# Editing a nanobody against a helix-turn-helix protein

The target is a helix-turn-helix protein from Alcaligenaceae, possibly a single domain of it: MAEKKKSPEKGAVAGRRTANSTPIFTGTRSPRHVRVLQALMVLRKLTREELDRVAGASNGPDVVRQLRGKGLAVPCNLLPRIDRDGRPCEVGEYSLTPADRRAIVGWLKRQMLVEAGS

The starting nanobody: EVQLVESGGGLVQPGGSLRLSCAASGYTVSSYINGWYRQAPGKGREFVAAIMSSVIPIYADSVKGRFTISRDNSKNTVYLQMNSLRAEDTAVYYCAAIRIGNFRSTYWGQGTQVTVSS

Co-folded model of the target and the binder:
């Protein structure tokens, strides 16, 4: 019968987690993750279609979900579009925050320093 | 399969300039992080500069503001423009192509000598 959802508290900081509040991005070994991050750093934004092509699968949003689980924000903004049938629609556009960019650059720099030490 | 060939080294006076080139074959430079490392006599190899996707340079503090890394994807070539050279920049300079998350796939050139001497 009816699915009862808890209403968020009025004025609540919805979605805030208190235990170990933020995962810290420490990097990735996934080639799909690396391709997506490289594209976002270069192009600054990826539509859903571009994301799928860069990831090399129809599961681009799953790659973003995994990156978010590793501590990146990777926001998605909705853009108005006209689909191929002439109807209005919205498409997601993915990007990196300044904090995301700092975390990725920090990770890359650590990789470069480790390579020097070998 | 992958080959990196450095060129452009030589003898230069302090304050002078050199441009190093790293020609790549067997891969597309846009698929890797490209870096320059150097090794002076009696020292370990140290990081100089790297570039991710032709738009995100990372520099060692000792060369920041003097060196510029760039990439020409149409020629599969990475450049290091070295200005305001100092005696302490004397070293063998190595080009590297690095797959993030998989250091065993790092490829190295054979190096080019840069000597800064009066």
């Amino acid at each position: 019968m009816a699915e009862k959802k808890k209403s968020p508290e009025k004025g609540a900081v919805a979605g805030r987690r208190t235990a170990n509040s933020t995962p810290i991005f420490t990097g990735t070994r996934s080639p799909r993750h690396v391709r997506v991050l490289q594209a976002l750093m270069v192009l600054r934004k990826l539509t859903r279609e571009e994301l799928d092509r860069v990831a090399g699968a129809s599961n681009g949003p799953d790659v973003v979900r995994q990156l978010r689980g590793k501590g990146l924000a990777v926001p998605c903004n909705l853009l108005p579009r006209i689909d191929r049938d002439g109807r209005p629609c919205e498409v997601g556009e993915y990007s990196l925050t300044p904090a995301d960019r700092r975390a990725i650059v920090g990770w890359l720099k650590r990789q470069m320093l480790v390579e020097a030490g070998s | 399969e992958v080959q990196l060939v450095e060129s452009g080294g030589g003898l230069v006076q302090p304050g002078g300039s050199l441009r190093l080139s790293c020609a790549a074959s067997g891969y597309t430079v846009s698929s890797y992080i490209n870096g320059w490392y150097r090794q002076a006599p009696g020292k370990g190899r140290e990081f100089v500069a790297a570039i991710m996707s032709s738009v995100i340079p990372i520099y060692a503090d000792s060369v920041k503001g003097r060196f510029t890394i760039s990439r020409d994807n149409s020629k599969n070539t990475v450049y290091l423009q070295m200005n305001s050279l100092r005696a302490e920049d004397t070293a063998v300079y190595y080009c590297a192509a690095i797959r993030i998350g998989n250091f065993r796939s790092t490829y190295w050139g054979q190096g080019t000598q840069v000597t800064v001497s009066s």

The site is largely helical, spanning the target's Val34 to Val42 and Trp107 to Ala116. The nanobody meets it with all three CDR loops and part of its framework. Numbering is sequential along each chain and follows no antibody scheme.

Nothing here is measured: every structure and effect on binding is a model's prediction. Each mutant edits the incumbent, the best nanobody so far, and is compared with it.

## M52T, I56W, Y59E

Problem: Are M52T, I56W and Y59E a good idea for binding?

Solution: A bad idea; predicted binding drops. In CDR2, Met52 lies against the target's Gln38 and Leu108, and Ile56 against its Met41. Shortening one and enlarging the other may spoil that fit, but the mutant has no reliable pose to inspect.

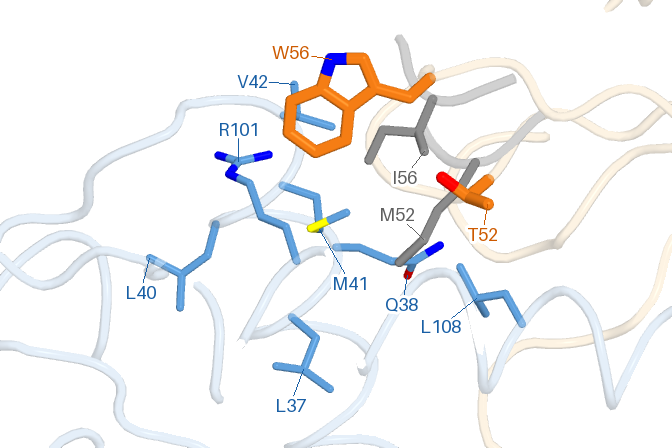
I56W and M52T overlaid on the earlier pose near target Gln38, Met41 and Leu108, with old side chains gray, new ones orange and target residues blue. These views use one predicted model apiece and draw its polar contacts as dashes; the text goes by what most predictions agree on, which may be fewer bonds.

## S30T, I58L, I100V

Problem: Does the nanobody bind better with S30T, I58L and I100V?

Solution: No, it is predicted to bind worse. Ser30 has no lasting contact, but Ile58 rests on the target's Leu108 and Lys109, and CDR3's Ile100 on its Val34, Trp107 and Leu108. Even conservative edits may disturb this packing; the new pose is uncertain.

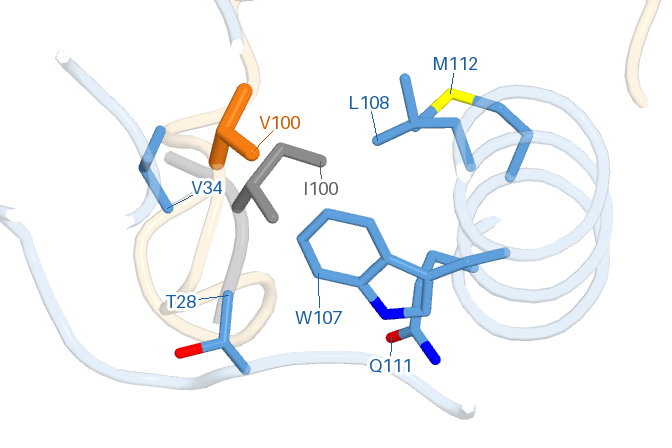
I100V near target Val34, Trp107 and Leu108.

## V55L, I100V, T106L

Problem: Is the V55L, I100V, T106L mutant stronger or weaker than the incumbent?

Solution: Weaker, by prediction, with no dependable pose. Val55 sits on the target's Val42, while Thr106 only grazes its Glu115. I100V, which removes a carbon from a hydrophobic contact, is again a suspect but is not isolated.

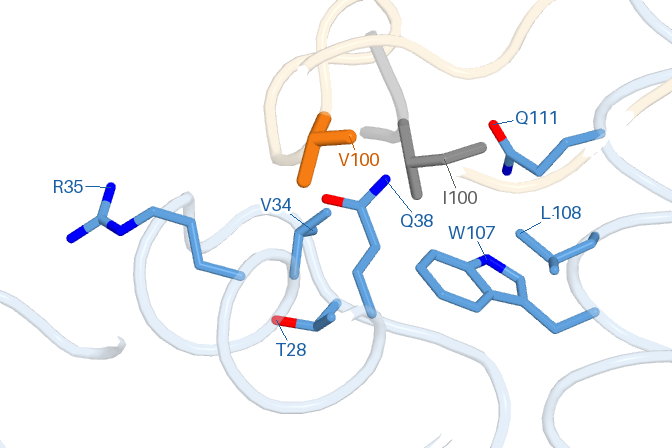
I100V overlaid on the earlier pose near target Val34, Trp107 and Leu108.

## A50E, I56V, Y59K

Problem: A50E, I56V and Y59K: good idea or bad?

Solution: Bad; modelled binding falls, and the pose is unresolved. Ala50 touches the target's Met112, a poor partner for glutamate's charge. Lys59 could also repel the target's Lys109, and Val56 offers its Met41 less surface.

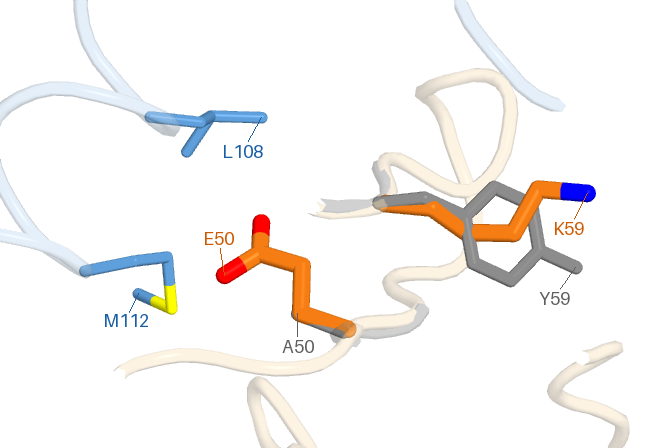
A50E and Y59K overlaid on the earlier pose near target Leu108 and Met112.

## I33T, G101L, F103L

Problem: Do I33T, G101L and F103L improve binding?

Solution: No, the prediction is worse. CDR1's Ile33 covers the target's Met112, and Phe103 meets its Gln111, Val114 and Glu115. Polar threonine may suit methionine less well, though no trustworthy pose emerges to check.

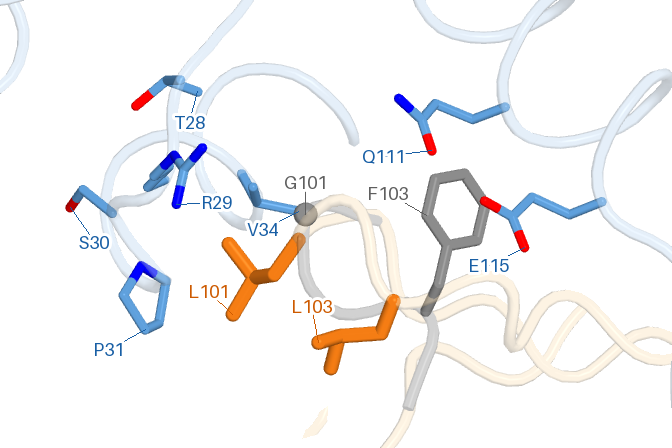
G101L and F103L near target Arg29, Gln111 and Glu115.

## P57I, I58F, F103Y

Problem: Is the P57I, I58F, F103Y mutant a stronger or weaker binder?

Solution: Stronger, as modelled, so it becomes the incumbent. Phe58 keeps the target's Leu108 and Lys109 and also reaches its Val105, plausibly burying more hydrophobic surface. Tyr103 retains only the target's Val114, and position 57 has no steady contact before or after.

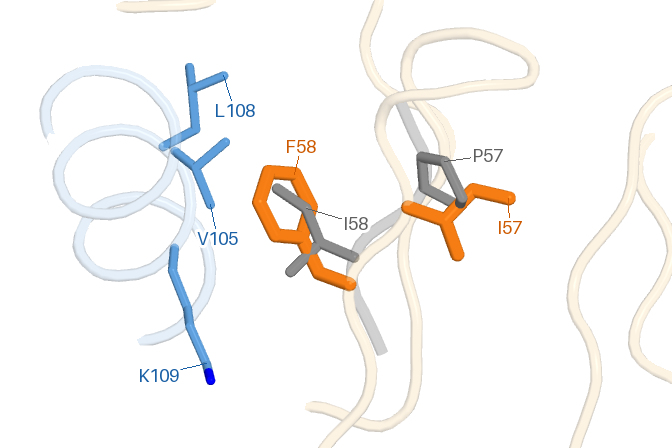
I58F and P57I near target Val105, Leu108 and Lys109.

## G101D, N102R, Y103S

Problem: Are G101D, N102R and Y103S a good idea?

Solution: Yes, predicted affinity rises, and these CDR3 edits carry forward. Gly101's backbone hydrogen bond to the target's Gln111 goes, as does Tyr103's contact. Instead, Asp101 and Arg102 meet the target's Pro31, and Arg102 pairs backbones with its Arg29.

Unedited residues adjust too: Arg104 bonds to the target's Gln111 backbone, framework Arg45 pairs backbones with its Gly117, and Ile100 trades its Val34 for Gln111. The gain may come from reseating the loop.

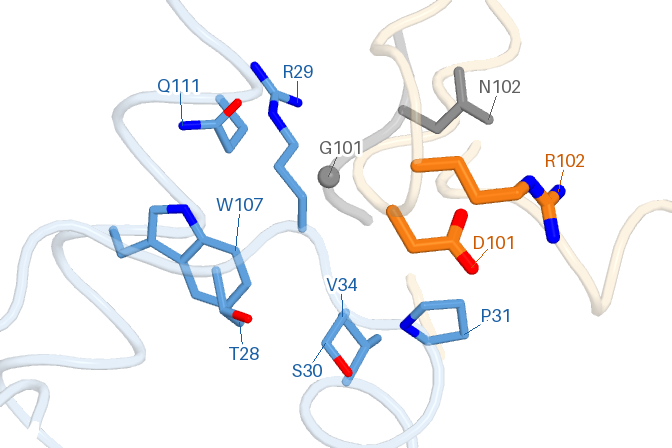
G101D and N102R near target Arg29, Pro31 and Gln111.

## V55I, F58E, I98V

Problem: Does the nanobody bind better with V55I, F58E and I98V?

Solution: No, far worse in the model, which cannot place it reliably. Glutamate puts charge where Phe58 covers the target's Val105 and Leu108, which is probably costly. The other edits alter packing on the target's Val42 and Met112.

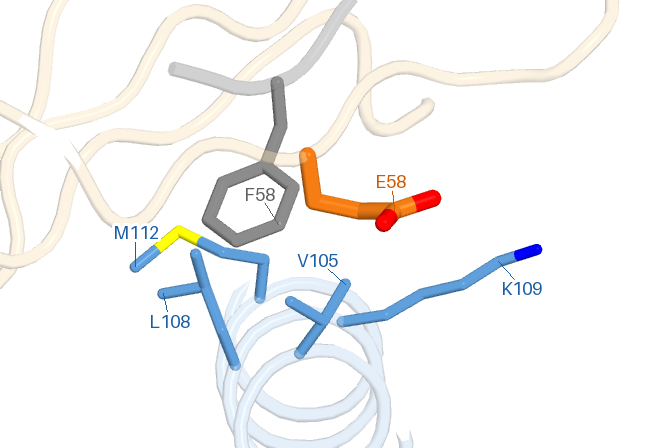
F58E near target Val105, Leu108 and Lys109.

## I100K, D101E, R102K

Problem: Is the I100K, D101E, R102K mutant stronger or weaker?

Solution: Much weaker, by prediction. Positions 101 and 102 keep their charges, whereas lysine adds one where Ile100 meets the target's Trp107 and Gln111. That may be the larger disruption, but the pose is too uncertain to tell.

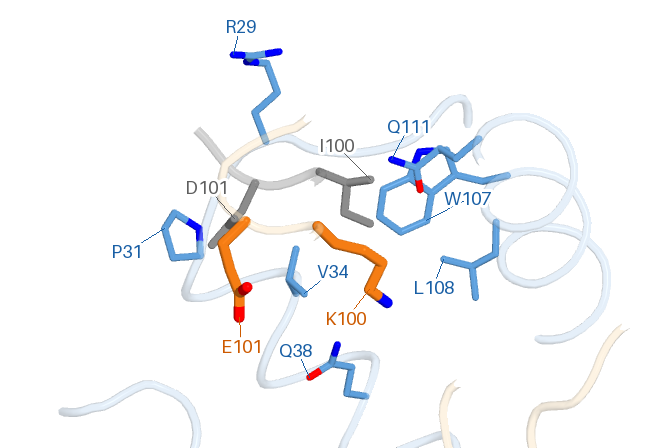
I100K and D101E near target Pro31, Trp107 and Gln111.

## A50V, I100W, T106N

Problem: A50V, I100W and T106N: good idea or bad?

Solution: Bad; computed binding drops sharply, with no credible pose. Larger side chains may crowd the target's Met112 at position 50 and its Trp107 at position 100. Thr106's hydrogen bond to the target's Glu115 is also at stake.

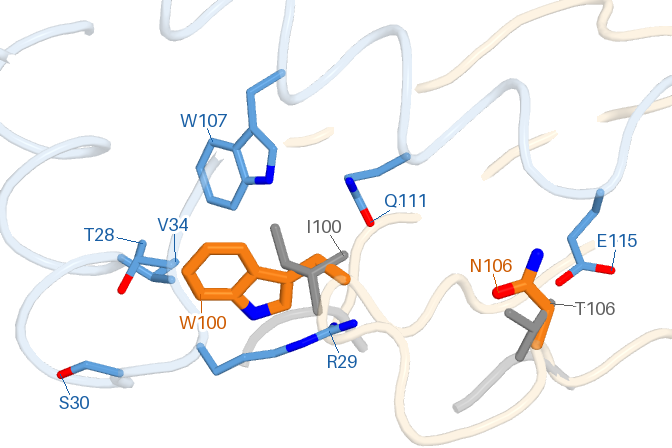
I100W and T106N overlaid on the earlier pose near target Trp107, Gln111 and Glu115.

## I33L, A50R, F58T

Problem: Do I33L, A50R and F58T improve binding?

Solution: No, it is expected to be far worse. Ile33 and Ala50 both touch the target's Met112, where arginine seems too long and too charged. Thr58 also gives up the aromatic ring. An unsettled pose leaves the cause open.

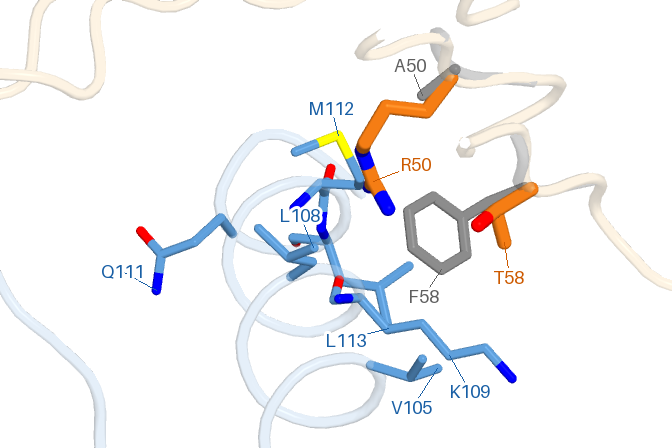
F58T and A50R overlaid on the earlier pose near target Leu108, Lys109 and Met112.

## M52S, I100Q, R104W

Problem: Is the M52S, I100Q, R104W mutant stronger or weaker?

Solution: Far weaker, as modelled, and without a clear pose. Two hydrophobic side chains turn polar, and tryptophan is unlikely to reproduce Arg104's hydrogen bonds to the target's Gln111 side chain and backbone.

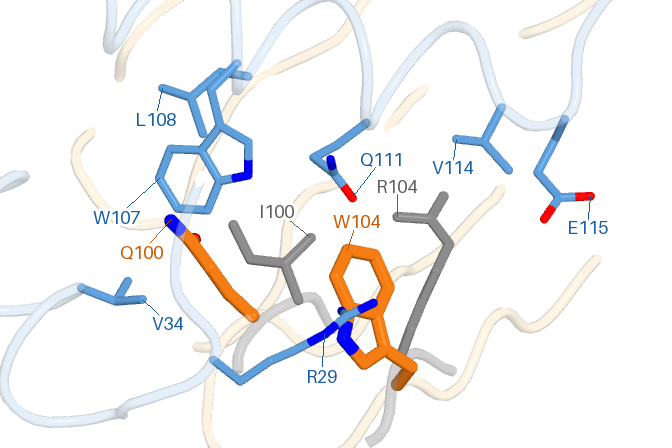
R104W and I100Q overlaid on the earlier pose near target Trp107, Gln111 and Val114.

## I56T, F58I, R102T

Problem: Are I56T, F58I and R102T a good idea?

Solution: No, predicted binding falls steeply. Thr56 offers the target's Met41 a less hydrophobic partner, position 58 reverts to isoleucine, and Thr102 replaces a residue lying on the target's Pro31. Any could matter, as the mutant finds no convincing pose.

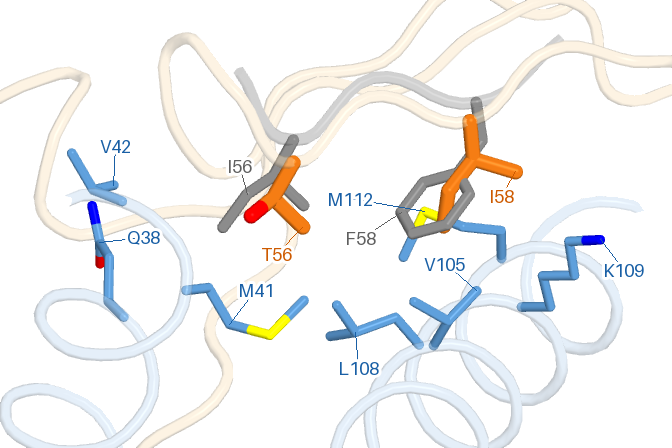
F58I and I56T near target Met41, Val105 and Leu108.

## I98R, I100M, T106V

Problem: Does the nanobody bind better with I98R, I100M and T106V?

Solution: No, the prediction is far worse. Position 98 leaves the target's Met112 for its Glu115, to which Val106 cannot hydrogen-bond as threonine did. Met100 gains the target's Val34 and Leu108, but the backbone pairings of the nanobody's Arg45 and Arg102 vanish. The added packing apparently cannot compensate.

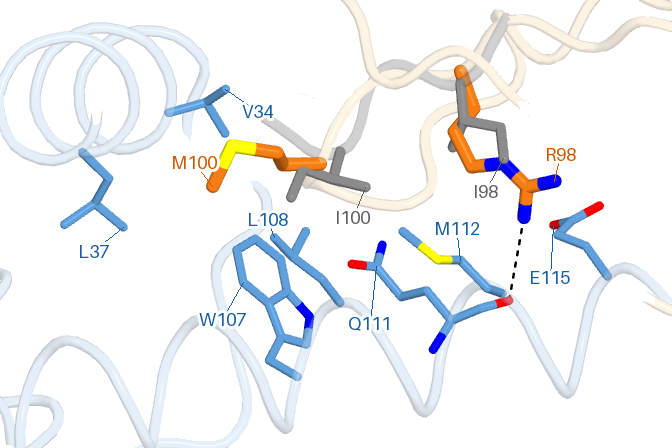
I100M and I98R near target Trp107, Met112 and Glu115, with the old binder overlaid on the new pose.

## S53E, F58A, D101S

Problem: Is the S53E, F58A, D101S mutant stronger or weaker?

Solution: Stronger, by prediction, making it the incumbent. Glu53 rests on the target's Val34 and Gln38, where serine made only glancing contact. Ala58 gives up the target's Val105 but keeps Leu108 and Lys109, and Ser101 leaves its Pro31.

Ile33 and Ala50 now reach the target's Leu108, while Met52 moves to its Val34. Removing the ring may let the nanobody settle differently, though no edit can be credited alone.

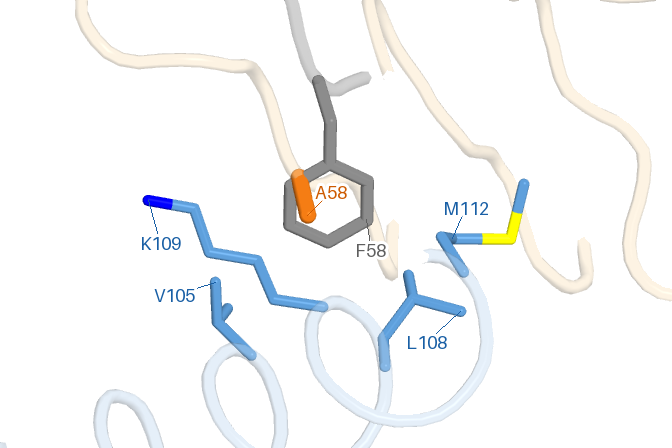
F58A near target Val105, Leu108 and Lys109.

## I33W, R102D, T106N

Problem: I33W, R102D and T106N: good idea or bad?

Solution: Bad; modelled binding drops heavily. Trp33 keeps the target's Leu108, adds Met112 and bonds to Gln38, and Asn106 still bonds to its Glu115. Asp102 has no steady partner. However, the nanobody's Arg45, Met52 and Glu53 lose contacts, suggesting that the bulky ring displaces other parts of the interface.

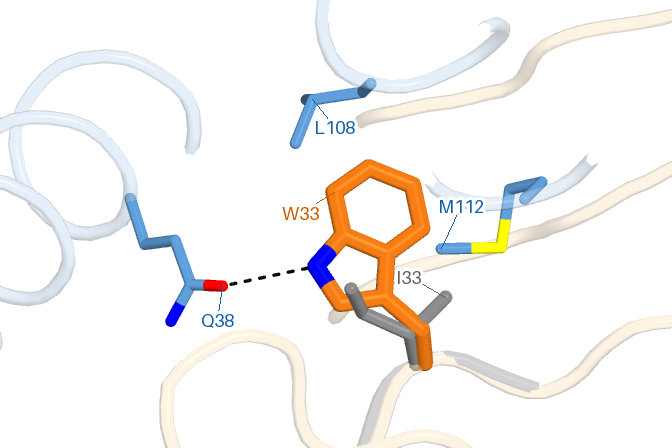
I33W near target Gln38, Leu108 and Met112, with the old binder overlaid on the new pose.

## I33L, S101L, R104E

Problem: Do I33L, S101L and R104E improve binding?

Solution: No, it is predicted to be worse. Both leucines add packing, but the pose shifts and Glu104 loses all of arginine's contacts, including its hydrogen bonds to the target's Gln111 and salt bridge with Glu115. Reversing the charge beside that glutamate is a likely cost.

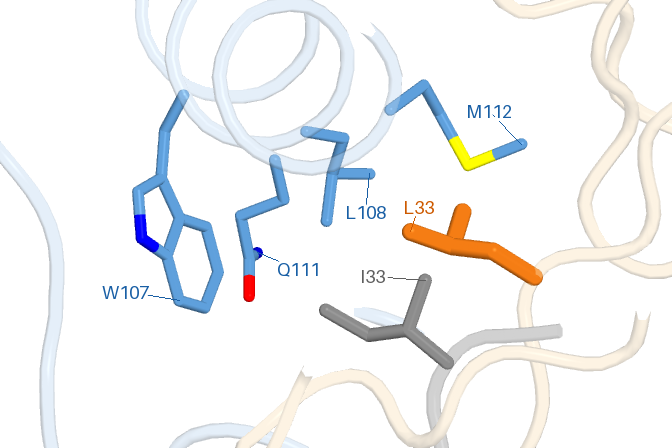
I33L near target Leu108 and Met112.

## I33Y, V55Y, R104Y

Problem: Is the I33Y, V55Y, R104Y mutant stronger or weaker?

Solution: Much weaker, as computed. Tyr33 spreads across more of the target helix, but Tyr55 loses the target's Met41, and Tyr104 bonds to its Gln111 without a salt bridge to Glu115. The nanobody's Ser54 and Arg45 also lose hydrogen bonds. Extra aromatic surface seems a poor substitute.

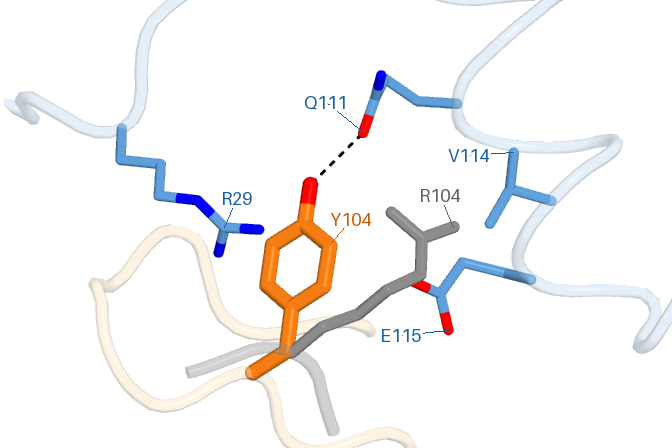
R104Y near target Arg29, Gln111 and Glu115.

## I57P, A58V, I100Q

Problem: Are I57P, A58V and I100Q a good idea?

Solution: No, predicted binding drops sharply. Ile57 and Ile100 only brush the target, and their replacements do no more. The pose shifts, and the nanobody's Val58, Ile33 and Ala50 all lose the target's Leu108. That lost packing may explain the fall.

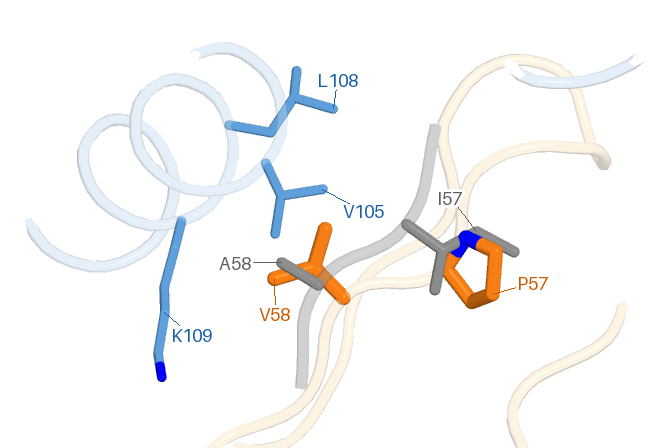
A58V and I57P near target Val105, Leu108 and Lys109.

## What this target wants

The best design overall is the S53E, F58A, D101S mutant: EVQLVESGGGLVQPGGSLRLSCAASGYTVSSYINGWYRQAPGKGREFVAAIMESVIIAYADSVKGRFTISRDNSKNTVYLQMNSLRAEDTAVYYCAAIRISRSRSTYWGQGTQVTVSS

It differs from the start by S53E, P57I, I58A, G101S, N102R and F103S. It is predicted to bind far better, with moderate confidence in the interface.

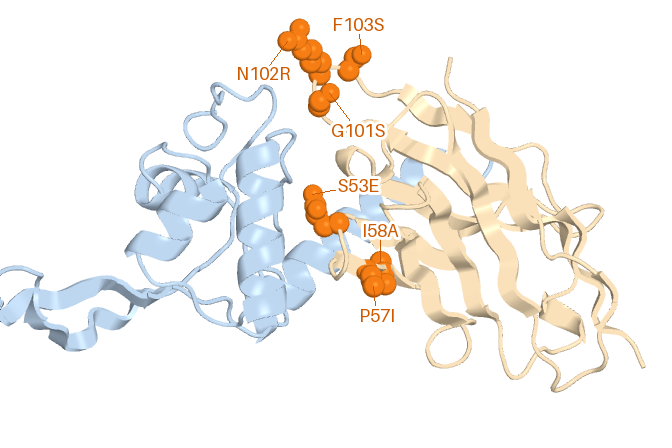
The final complex, with the target pale blue, the binder pale orange and side chains that differ from the start as orange spheres.

The predictions favor hydrophobic cover for the target's Leu108 and Met112, supplied by Ile33, Phe47, Ile98 and the small Ala50 and Ala58. Position 58 follows no simple size rule, since phenylalanine also appears in an improved mutant. On the other helix, they favor Met52 and Glu53 against the target's Val34, Ser54 hydrogen-bonding to its Gln38, and Val55 and Ile56 against its Met41.

Polar partners complete the interface. Positively charged Arg104 engages the target's Gln111 and Glu115, and Thr106 bonds to the same glutamate. Framework Tyr37 and Arg45 hold the target's backbone, while Asp61 pairs with its Lys109.

Because edits come in groups, the cautions are inferences. The predictions disfavor bulk or charge at 50, charge at 58 or 98, aromatic rings at 33, and losing Arg104. Every mutant replacing Ile100 also fares worse, although its light final contacts do not explain why. Above all, they disfavor gaining local contacts at the expense of the surrounding fit.